Mutations in an antibody Fv directed at a HIT domain-containing protein

The surface covered by this antibody, on a HIT domain-containing protein from Pseudomonadota, is mostly helical. A central helix presents both acidic and hydrophobic side chains, and is flanked by an acidic loop and the target's C-terminal end.

Target sequence: MTNCVLCKDELKPEEGQLIWRGDDCRVIMVNDPDLPGFCRVIWNRHVAEMTDLSYGERDHLMTLVFAVEEAVRHVMHPDKVNIAALGNMVPHIHWHVIPRFKDDAFFPGSAWSKKTQETKASTLEARRKKSQELPAAIKSVIANLS

Starting antibody: VH: QVQLQESGPGLVKPSETLSLTCTVSGFIISYGIYHWVRQAPGKGLEWLGVIKFFGITYYNTPFTSRLTISVDTSKNQFSLKLSSVTAADTAVYYCARAKGSFFVHWGQGTLVTVSS VL: EIVLTQSPDFQSVTPKEKVTITCRASQSVRSALHWYQQKPDQSPKLLIKHSSTLESGIPSRFSGSGSGTDFTLTINSLEAEDAATYYCQQDQNYPFTFGQGTKLEIK

Predicted structure:
């Protein structure tokens, strides 16, 4: 339990930014140099698998995941959003919400695959700038849920 | 501030369909998880069902053949229809919104009486 | 279906006394058990979530405990305004269910 990085709820500035915290969940934006706008929805307590959650808890978590995706779509206008749980490295419930572009470094592979291309530097910088709107957009959508 | 308000006829005849609407304010309805709960006079709370993301519903077992919960996003409303009602369906009907896994926002409740 | 059985159904209580209400689940609900207060002619009000977490704005005289099948709501120093009916509710599995209620009245 104490070895789980997500249980400690400690986020270094170079790793990302806390966007929102509720009683059961939190949302961060990951500082990923290649995938601006990469967000995570994290369950606060240490639970390894989705089916270990109550049905009410599953409903709550997935509502937040979908709210984050809507904000990411509105702000980033990606070609596709990837939503993935995974968790082999950190067996603590968290969902990735990743704006994907046809010219991003990994397309058409997953964010965990080898890079296939380089994104034009000016395009990447514009996406990083745009991603700074995500914290406010995500907070706004979540406030509408509360 | 999320607010919920039930509306609909207070009197329904046996064998007809009970139809209620919950108007949501301070929130865009497609983002929430909404429940119907009822309470017969002098009795406890009874969960009826839920509608959640993508229009997915789940109904309490006794109601699976008679209950329909739906959403109208253009009106920011969700609705309950209960067919083939009897006197046993007389109750105060509440709409409720889940925040997390529990019910924080409740309507005021509306009494529906099933009588000839 | 998970049946929640509350005890007692009714209790007449004196202000300042400690009151304990129990809720037993027919199968484990882990910590997915919540407590509500309902005063006459009012909508239910959330008191305790996830067995033991006090909802914001609820007086600290209320507390909850338990996990699995056996749960307790405690009012440590009863106030006159606490006269109400109390319900437990589980969200571990569909259908969600409520206990039958416990009515507290002031002597």
């Amino acid at each position: 339990m104490t070895n789980c990085v997500l249980c400690k709820d400690e986020l270094k500035p170079e790793e990302g930014q806390l966007i929102w915290r509720g009683d059961d969940c939190r949302v961060i934006m990951v500082n990923d140099p290649d995938l601006p706008g990469f967000c995570r929805v994290i369950w606060n307590r240490h639970v390894a698998e989705m089916t270990d959650l109550s049905y009410g808890e599953r409903d709550h978590l997935m509502t937040l995941v979908f709210a984050v995706e809507e904000a990411v779509r509105h702000v980033m206008h990606p070609d596709k959003v990837n939503i993935a749980a995974l968790g082999n490295m950190v067996p603590h419930i968290h969902w990735h919400v990743i704006p994907r572009f046809k010219d991003d470094a990994f397309f058409p592979g997953s964010a965990w695959s080898k890079k296939t291309q380089e994104t034009k530097a000016s395009t990447l910088e514009a996406r990083r700038k745009k991603s700074q709107e995500l914290p406010a957009a995500i907070k706004s959508v979540i406030a509408n849920l509360s | 501030q999320v607010q919920l308000q039930e509306s609909g006829p207070g009197l329904v005849k046996p064998s007809e369909t009970l139809s209620l609407t919950c108007t949501v304010s301070g929130f865009i309805i497609s983002y929430g998880i909404y429940h119907w709960v009822r309470q017969a006079p002098g009795k406890g709370l009874e969960w009826l069902g839920v509608i959640k993301f993508f229009g997915i519903t789940y109904y309490n077992t006794p109601f699976t053949s008679r209950l329909t919960i739906s959403v109208d996003t253009s009106k920011n409303q969700f609705s309950l229809k209960l067919s083939s009602v009897t006197a046993a369906d007389t109750a105060v009907y509440y709409c409720a919104r889940a925040k997390g896994s529990f019910f924080v926002h409740w309507g005021q409740g509306t009494l529906v009486t099933v009588s000839s | 279906e998970i049946v929640l059985t509350q005890s007692p159904d009714f209790q007449s209580v004196t202000p300042k006394e400690k009151v304990t209400i129990t809720c037993r689940a027919s199968q484990s609900v882990r910590s997915a058990l919540h407590w509500y207060q309902q005063k006459p002619d009012q909508s239910p009000k959330l008191l305790i979530k996830h067995s033991s977490t006090l909802e914001s704005g609820i007086p600290s005289r209320f507390s909850g405990s338990g996990s699995g099948t056996d749960f307790t709501l405690t009012i440590n120093s009863l106030e006159a305004e606490d006269a109400a009916t109390y319900y437990c509710q589980q969200d571990q599995n569909y259908p969600f269910t409520f206990g039958q209620g416990t009515k507290l009245e002031i002597k």

All structures and binding effects here are computed rather than measured, and reflect a model's assessment of each predicted interface. Antibody residues are marked heavy-chain or light-chain and numbered sequentially along each chain; all others belong to the target. Each mutant is made from the best design so far, which changes only where stated.

Heavy-chain Y31I replaces a CDR-H1 tyrosine that lies against target Glu70, Val141 and Leu145. Predicted affinity is essentially unchanged. The isoleucine keeps Leu145 and meets Ala67 in place of the others, suggesting that a smaller hydrophobic group can stand in for the ring.

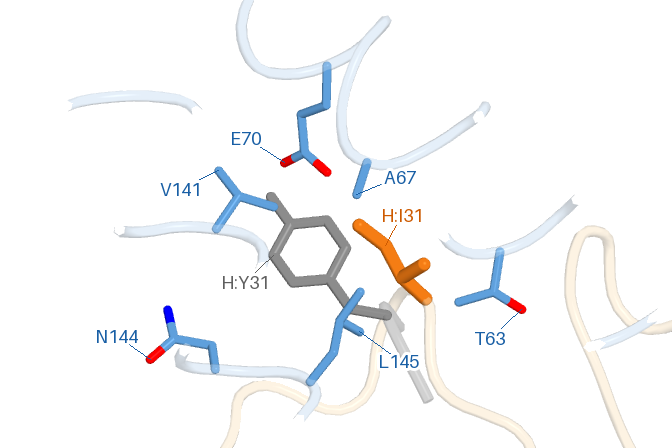
Heavy-chain Y31I near target Ala67, Glu70, Val141 and Leu145, with the old side chain gray, the new one orange and target residues blue. Dashes in these pictures mark polar contacts in a single prediction; a bond that most other predictions lack is treated as absent in the text.

Heavy-chain K52I removes a CDR-H2 lysine that forms a salt bridge with target Asp59. The mutant is predicted to bind more weakly. Isoleucine still touches Asp59 but cannot pair with its charge. That loss may be costly in this setting, or the β-branched side chain may fit poorly.

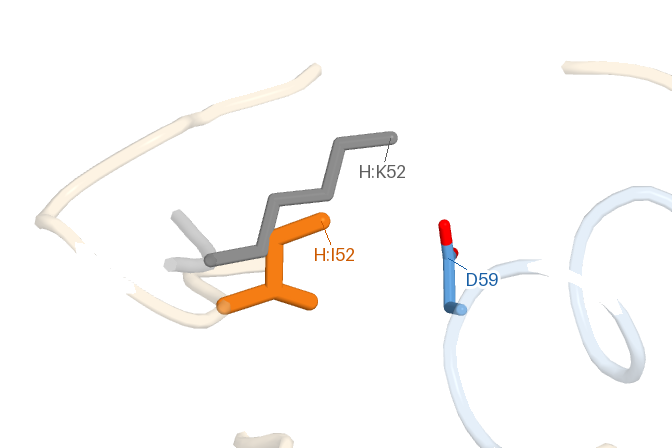
Heavy-chain K52I beside target Asp59.

Heavy-chain F53Y+F54G alters adjacent CDR-H2 phenylalanines, the first touching target Asp59, Met62 and Phe66, the second Phe66. The predicted effect is neutral. The tyrosine contacts Thr63 and Phe66 and hydrogen-bonds to Glu70, whereas the glycine makes no lasting contact, so a gain may offset a loss.

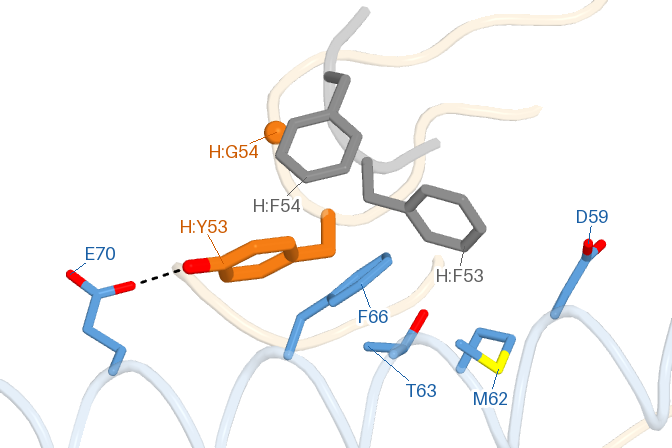
Heavy-chain F53Y+F54G with target Asp59, Met62, Thr63, Phe66 and Glu70.

Heavy-chain G100S + light-chain R30T+N93L+Y94R spans several loops. The glycine backbone originally hydrogen-bonds to target His60 and the arginine to the Asp52 backbone. The asparagine and tyrosine rest on Tyr55, the tyrosine also hydrogen-bonding to Asp59. Predicted affinity falls sharply. The serine bonds to Asp24 and the new arginine pairs with Asp59, while Tyr55 stays covered, but the His60 and Asp52 bonds disappear. The new polar contacts apparently fail to compensate, though no single mutation can be blamed.

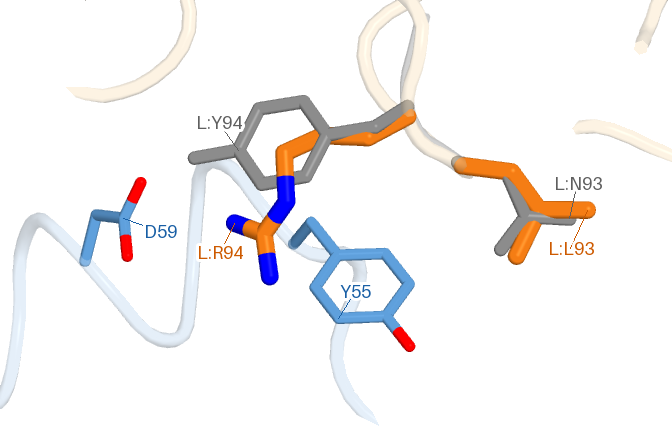
Light-chain N93L+Y94R with target Tyr55 and Asp59.

Heavy-chain F53Y + light-chain N93Q changes the ring over target Asp59, Met62 and Phe66 and the CDR-L3 asparagine on Tyr55. By the model, binding is about as likely as before. The tyrosine adds Thr63 and the glutamine stays on Tyr55, consistent with conservative replacements.

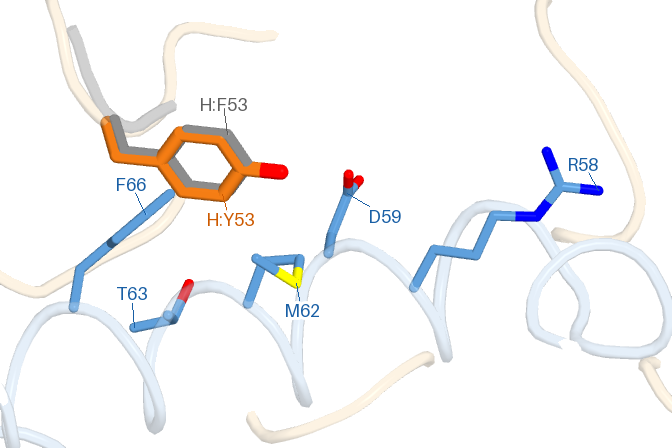
Heavy-chain F53Y among target Asp59, Met62, Thr63 and Phe66.

Heavy-chain G100Q adds a side chain to the CDR-H3 glycine whose backbone bonds to target His60. The predicted effect is negative. Glutamine touches His60 without that bond, and light-chain Asp91 loses side-chain hydrogen bonds to target Ser54 and Gly56. Glycine may permit a close approach or loop shape that larger residues disturb.

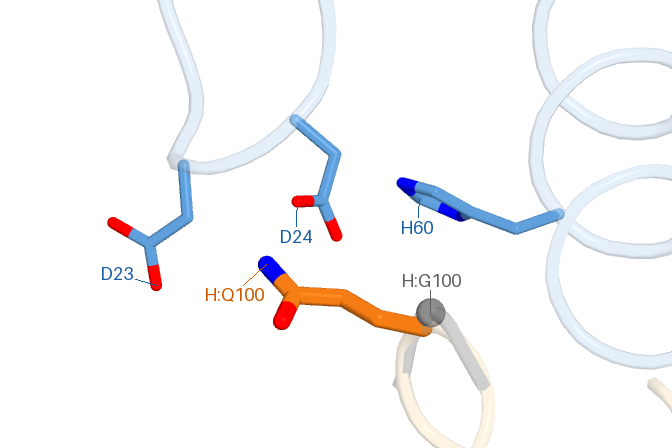
Heavy-chain G100Q near target Asp23, Asp24 and His60.

Heavy-chain F53Y+S101R again changes the ring over target Asp59, Met62 and Phe66, now with a CDR-H3 serine that touches Gly56 and Glu57. Predicted affinity rises, and this becomes the best design so far. The arginine forms salt bridges with Asp24 and Glu57, and the tyrosine adds Thr63. Heavy-chain Lys99 also reaches target Ser146, and light-chain Phe96 reaches target Tyr55. A positive charge between acidic residues plausibly helps here, since the earlier mutants with this tyrosine are neutral, but the arginine is not tested alone.

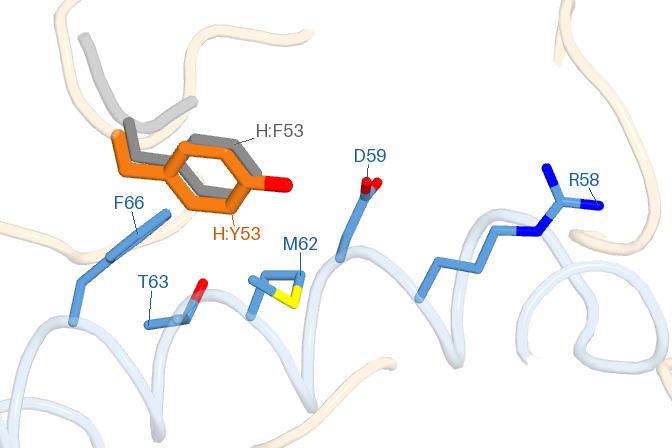
Heavy-chain F53Y with target Arg58, Asp59, Met62, Thr63 and Phe66.

Heavy-chain I33F + light-chain D91L+N93Y+F96E replaces an isoleucine on target Asp59, an aspartate whose backbone bonds to Tyr55 and Gly56, and an asparagine and phenylalanine on Tyr55. The mutant is far less likely to bind, by the model. It cannot be placed reliably on the target, so its contacts are unknown. Added bulk or a new carboxylate near an acidic surface could be responsible.

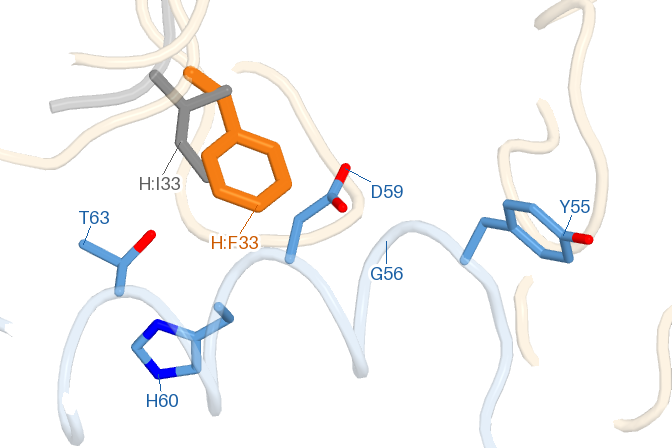
Heavy-chain I33F, overlaid on the earlier design's pose, near target Tyr55, Asp59, His60 and Thr63.

Heavy-chain R101S + light-chain N93S removes the arginine paired with target Asp24 and Glu57 and shortens the asparagine on Tyr55. Predicted affinity falls. The heavy-chain serine touches Gly56 and Glu57 without salt bridges, and the light-chain serine only grazes Tyr55. Either loss could contribute.

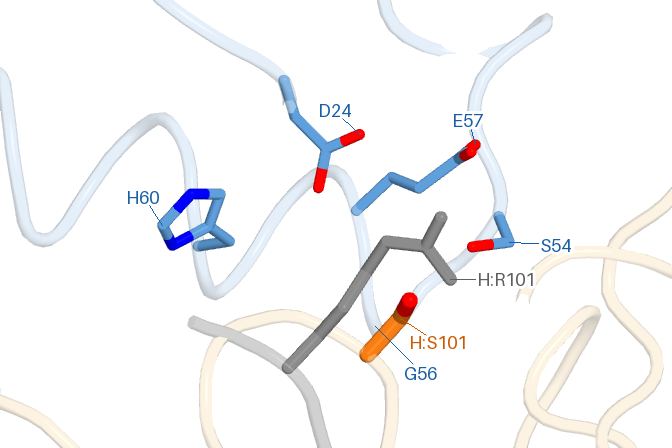
Heavy-chain R101S with target Asp24, Gly56 and Glu57.

Light-chain E55L changes a CDR-L2 glutamate that sits near target Asp23 in the starting design but now has no stable contact. The predicted effect is negative. Leucine makes no stable contact either, and light-chain Phe96 leaves target Tyr55. The contacts offer no direct explanation.

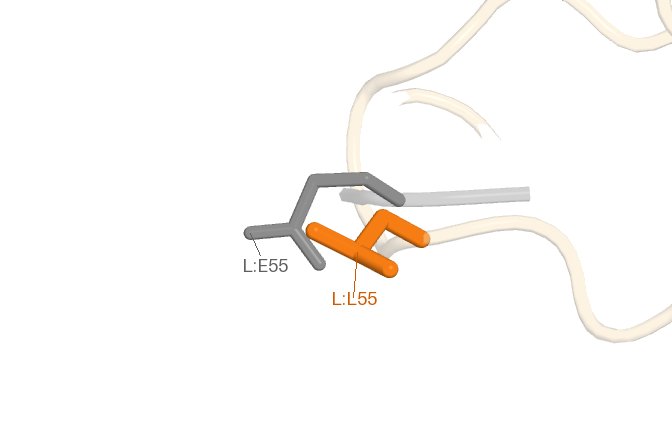
Light-chain E55L, with no target residue close enough to be drawn.

Heavy-chain F27Y adds a hydroxyl to the CDR-H1 ring resting on target Asn144. Predicted affinity holds level. The tyrosine also reaches Ala143 and hydrogen-bonds to the Ser146 backbone, but such a bond at a chain end may offer little over one to water.

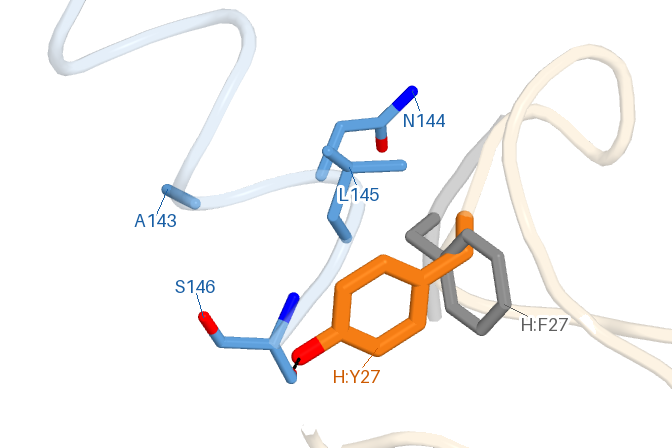
Heavy-chain F27Y with target Ala143, Asn144, Leu145 and Ser146.

Heavy-chain F27V exchanges the same ring on target Asn144 for a small branched group. This mutant is predicted to bind more tightly and is carried forward. Valine keeps the contact, and the backbone of neighboring heavy-chain Ile28 gains a hydrogen bond to target Asn144. Less bulk probably lets the loop settle against the end of the helix.

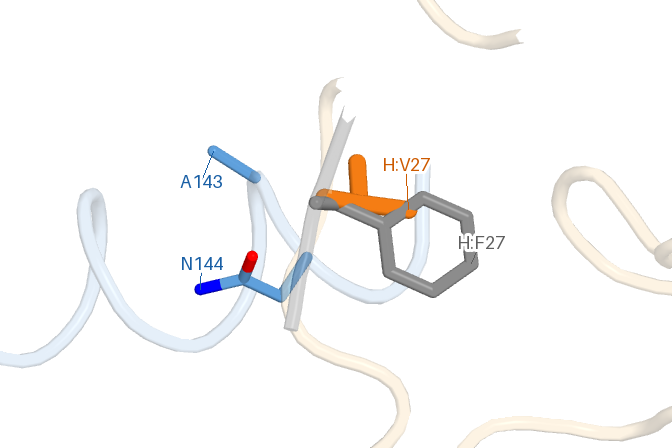
Heavy-chain F27V beside target Ala143 and Asn144.

Heavy-chain I28L+S30D+K52I+F54L changes the isoleucine bonded to target Asn144, a serine grazing Leu145, the lysine paired with Asp59 and the phenylalanine on Phe66. Binding becomes less likely, by the model. The leucines preserve the old contacts, the aspartate finds no partner, and the salt bridge is lost. The result resembles heavy-chain K52I alone, although the other mutations may contribute.

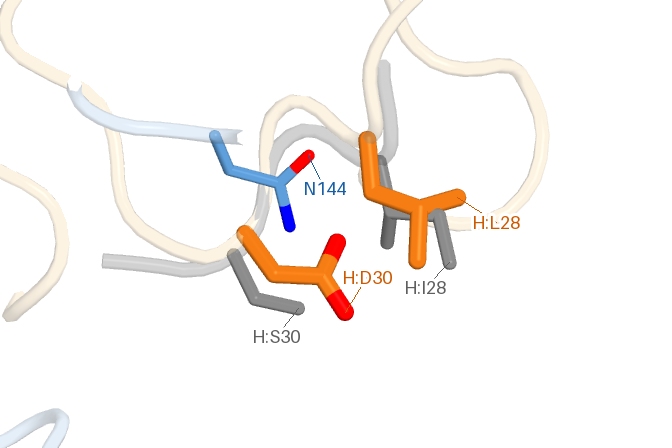
Heavy-chain I28L+S30D near target Asn144.

Heavy-chain G32L enlarges a CDR-H1 glycine in marginal contact with target Leu145. Predicted affinity falls. The leucine sits against Leu145, but heavy-chain Ile28 loses its packing with target Asn144, suggesting that the extra volume shifts the loop.

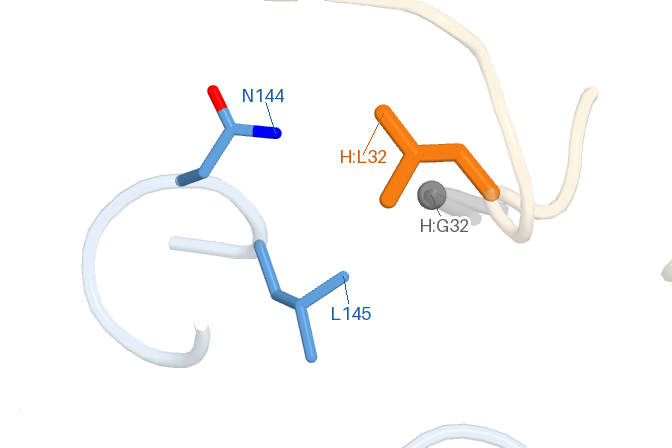
Heavy-chain G32L with target Asn144 and Leu145.

Heavy-chain I33Q+H105N + light-chain K49Y+N93G replaces the isoleucine on target Asp59, a histidine skimming Ser146, a framework lysine paired with Asp23 and the asparagine on Tyr55. The predicted effect is strongly negative. No dependable arrangement of the complex emerges, so the simultaneous loss of packing and a salt bridge is only a possible cause.

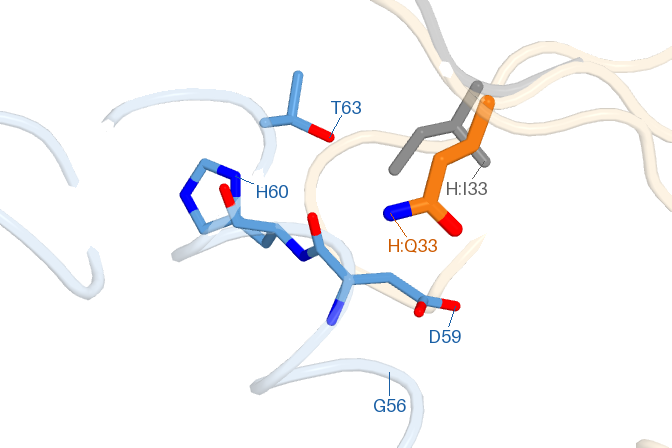
Heavy-chain I33Q, overlaid on the earlier design's pose, near target Gly56, Asp59, His60 and Thr63.

Heavy-chain R101Y+H105N + light-chain H50R+D91T alters the arginine paired with target Asp24 and Glu57, histidines that brush Ser146 and Glu57 respectively, and the aspartate on Gly56. The mutant is predicted to bind more weakly. The tyrosine hydrogen-bonds to Asp24, the new arginine pairs with it, and the threonine keeps only the backbone bond to Gly56. Farther away, heavy-chain Ile28 and Arg97 lose their hydrogen bonds to target Asn144, which may outweigh the new contacts.

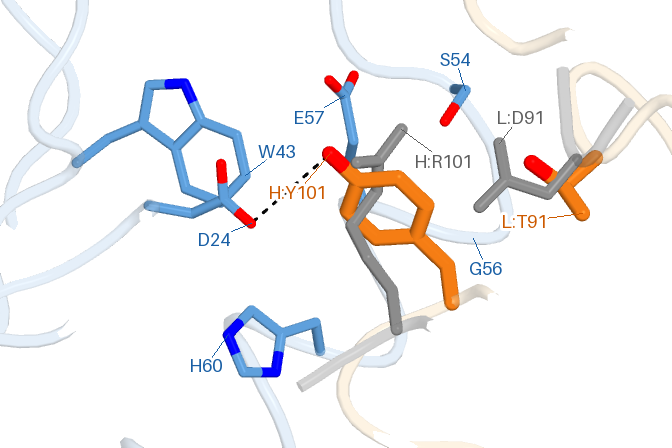
Heavy-chain R101Y + light-chain D91T with target Asp24, Ser54, Gly56 and Glu57.

Heavy-chain Y31L+K52L+R101S + light-chain D91N replaces the tyrosine now hydrogen-bonded to target Glu70, the lysine paired with Asp59, the arginine paired with Asp24 and Glu57, and the aspartate on Gly56. The predicted effect is positive, and the mutations are kept. Heavy-chain Leu31 lies against target Phe66, Ala67 and Glu70, and heavy-chain Leu52 against target Asp59. The serine hydrogen-bonds to the Gly56 backbone, and the asparagine's backbone bonds to both Tyr55 and Gly56. Better hydrophobic fit and the removal of a negative charge near an acidic surface may compensate for the lost salt bridges. No mutation is isolated, and because earlier mutants lacking this lysine or arginine fare worse, their value appears to depend on context.

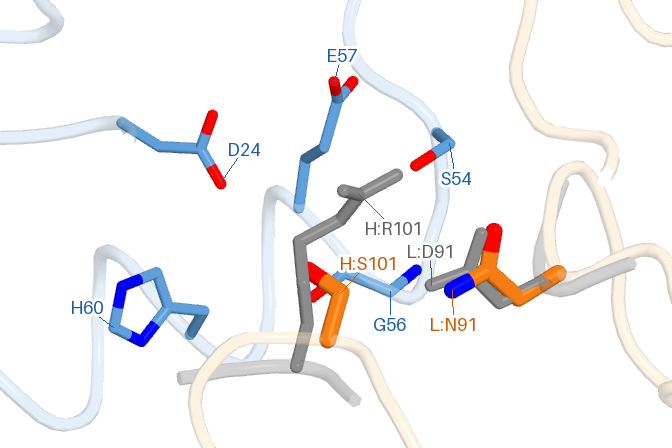
Heavy-chain R101S + light-chain D91N with target Asp24, Ser54, Gly56 and Glu57.

This last mutant is the best overall and is predicted to bind far more tightly than the starting antibody, with a confidently modelled interface. It carries heavy-chain F27V+Y31L+K52L+F53Y + light-chain D91N, with heavy-chain Ser101 restored.

Final antibody: VH: QVQLQESGPGLVKPSETLSLTCTVSGVIISLGIYHWVRQAPGKGLEWLGVILYFGITYYNTPFTSRLTISVDTSKNQFSLKLSSVTAADTAVYYCARAKGSFFVHWGQGTLVTVSS VL: EIVLTQSPDFQSVTPKEKVTITCRASQSVRSALHWYQQKPDQSPKLLIKHSSTLESGIPSRFSGSGSGTDFTLTINSLEAEDAATYYCQQNQNYPFTFGQGTKLEIK

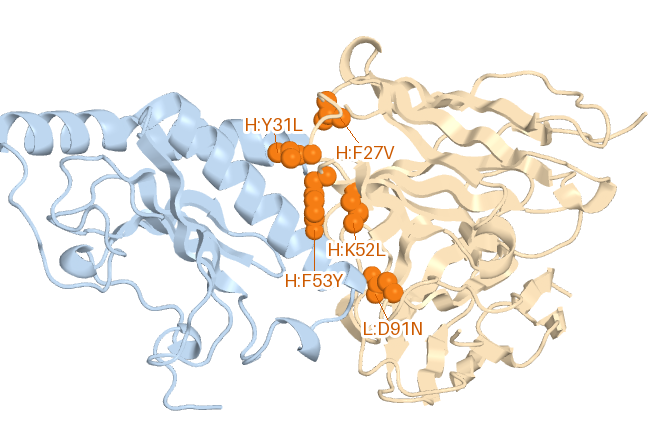
The final complex, with the target pale blue, the antibody pale orange and side chains that differ from the start as orange spheres.

The predictions favor a binder that covers the central helix with hydrophobic and aromatic side chains. Heavy-chain Leu31, Tyr53 and Phe54 surround target Phe66, heavy-chain Ile33 and Leu52 lie on target Asp59, and light-chain Asn93, Tyr94 and Phe96 gather around target Tyr55. They also favor close backbone hydrogen bonding, from light-chain Asn91 and Gln92 to target Tyr55 and Gly56, where the small heavy-chain Ser101 also binds. At the target's C-terminal end, the compact heavy-chain Val27 is preferred to a ring, with heavy-chain Ile28 and Arg97 supplying the hydrogen bonds.

The target's acidic residues retain polar partners: light-chain Lys49, His50, Arg30 and Tyr94 meet target Asp23, Asp24, the Asp52 backbone and Asp59, respectively. Positive charges at heavy-chain positions 52 and 101 may help in some settings but are not required. The predictions disfavor bulky replacements for heavy-chain Gly32 and Gly100, isoleucine at heavy-chain position 52 and leucine at light-chain position 55. They also argue against broad changes that take in both heavy-chain Ile33 and the light-chain residues around target Tyr55.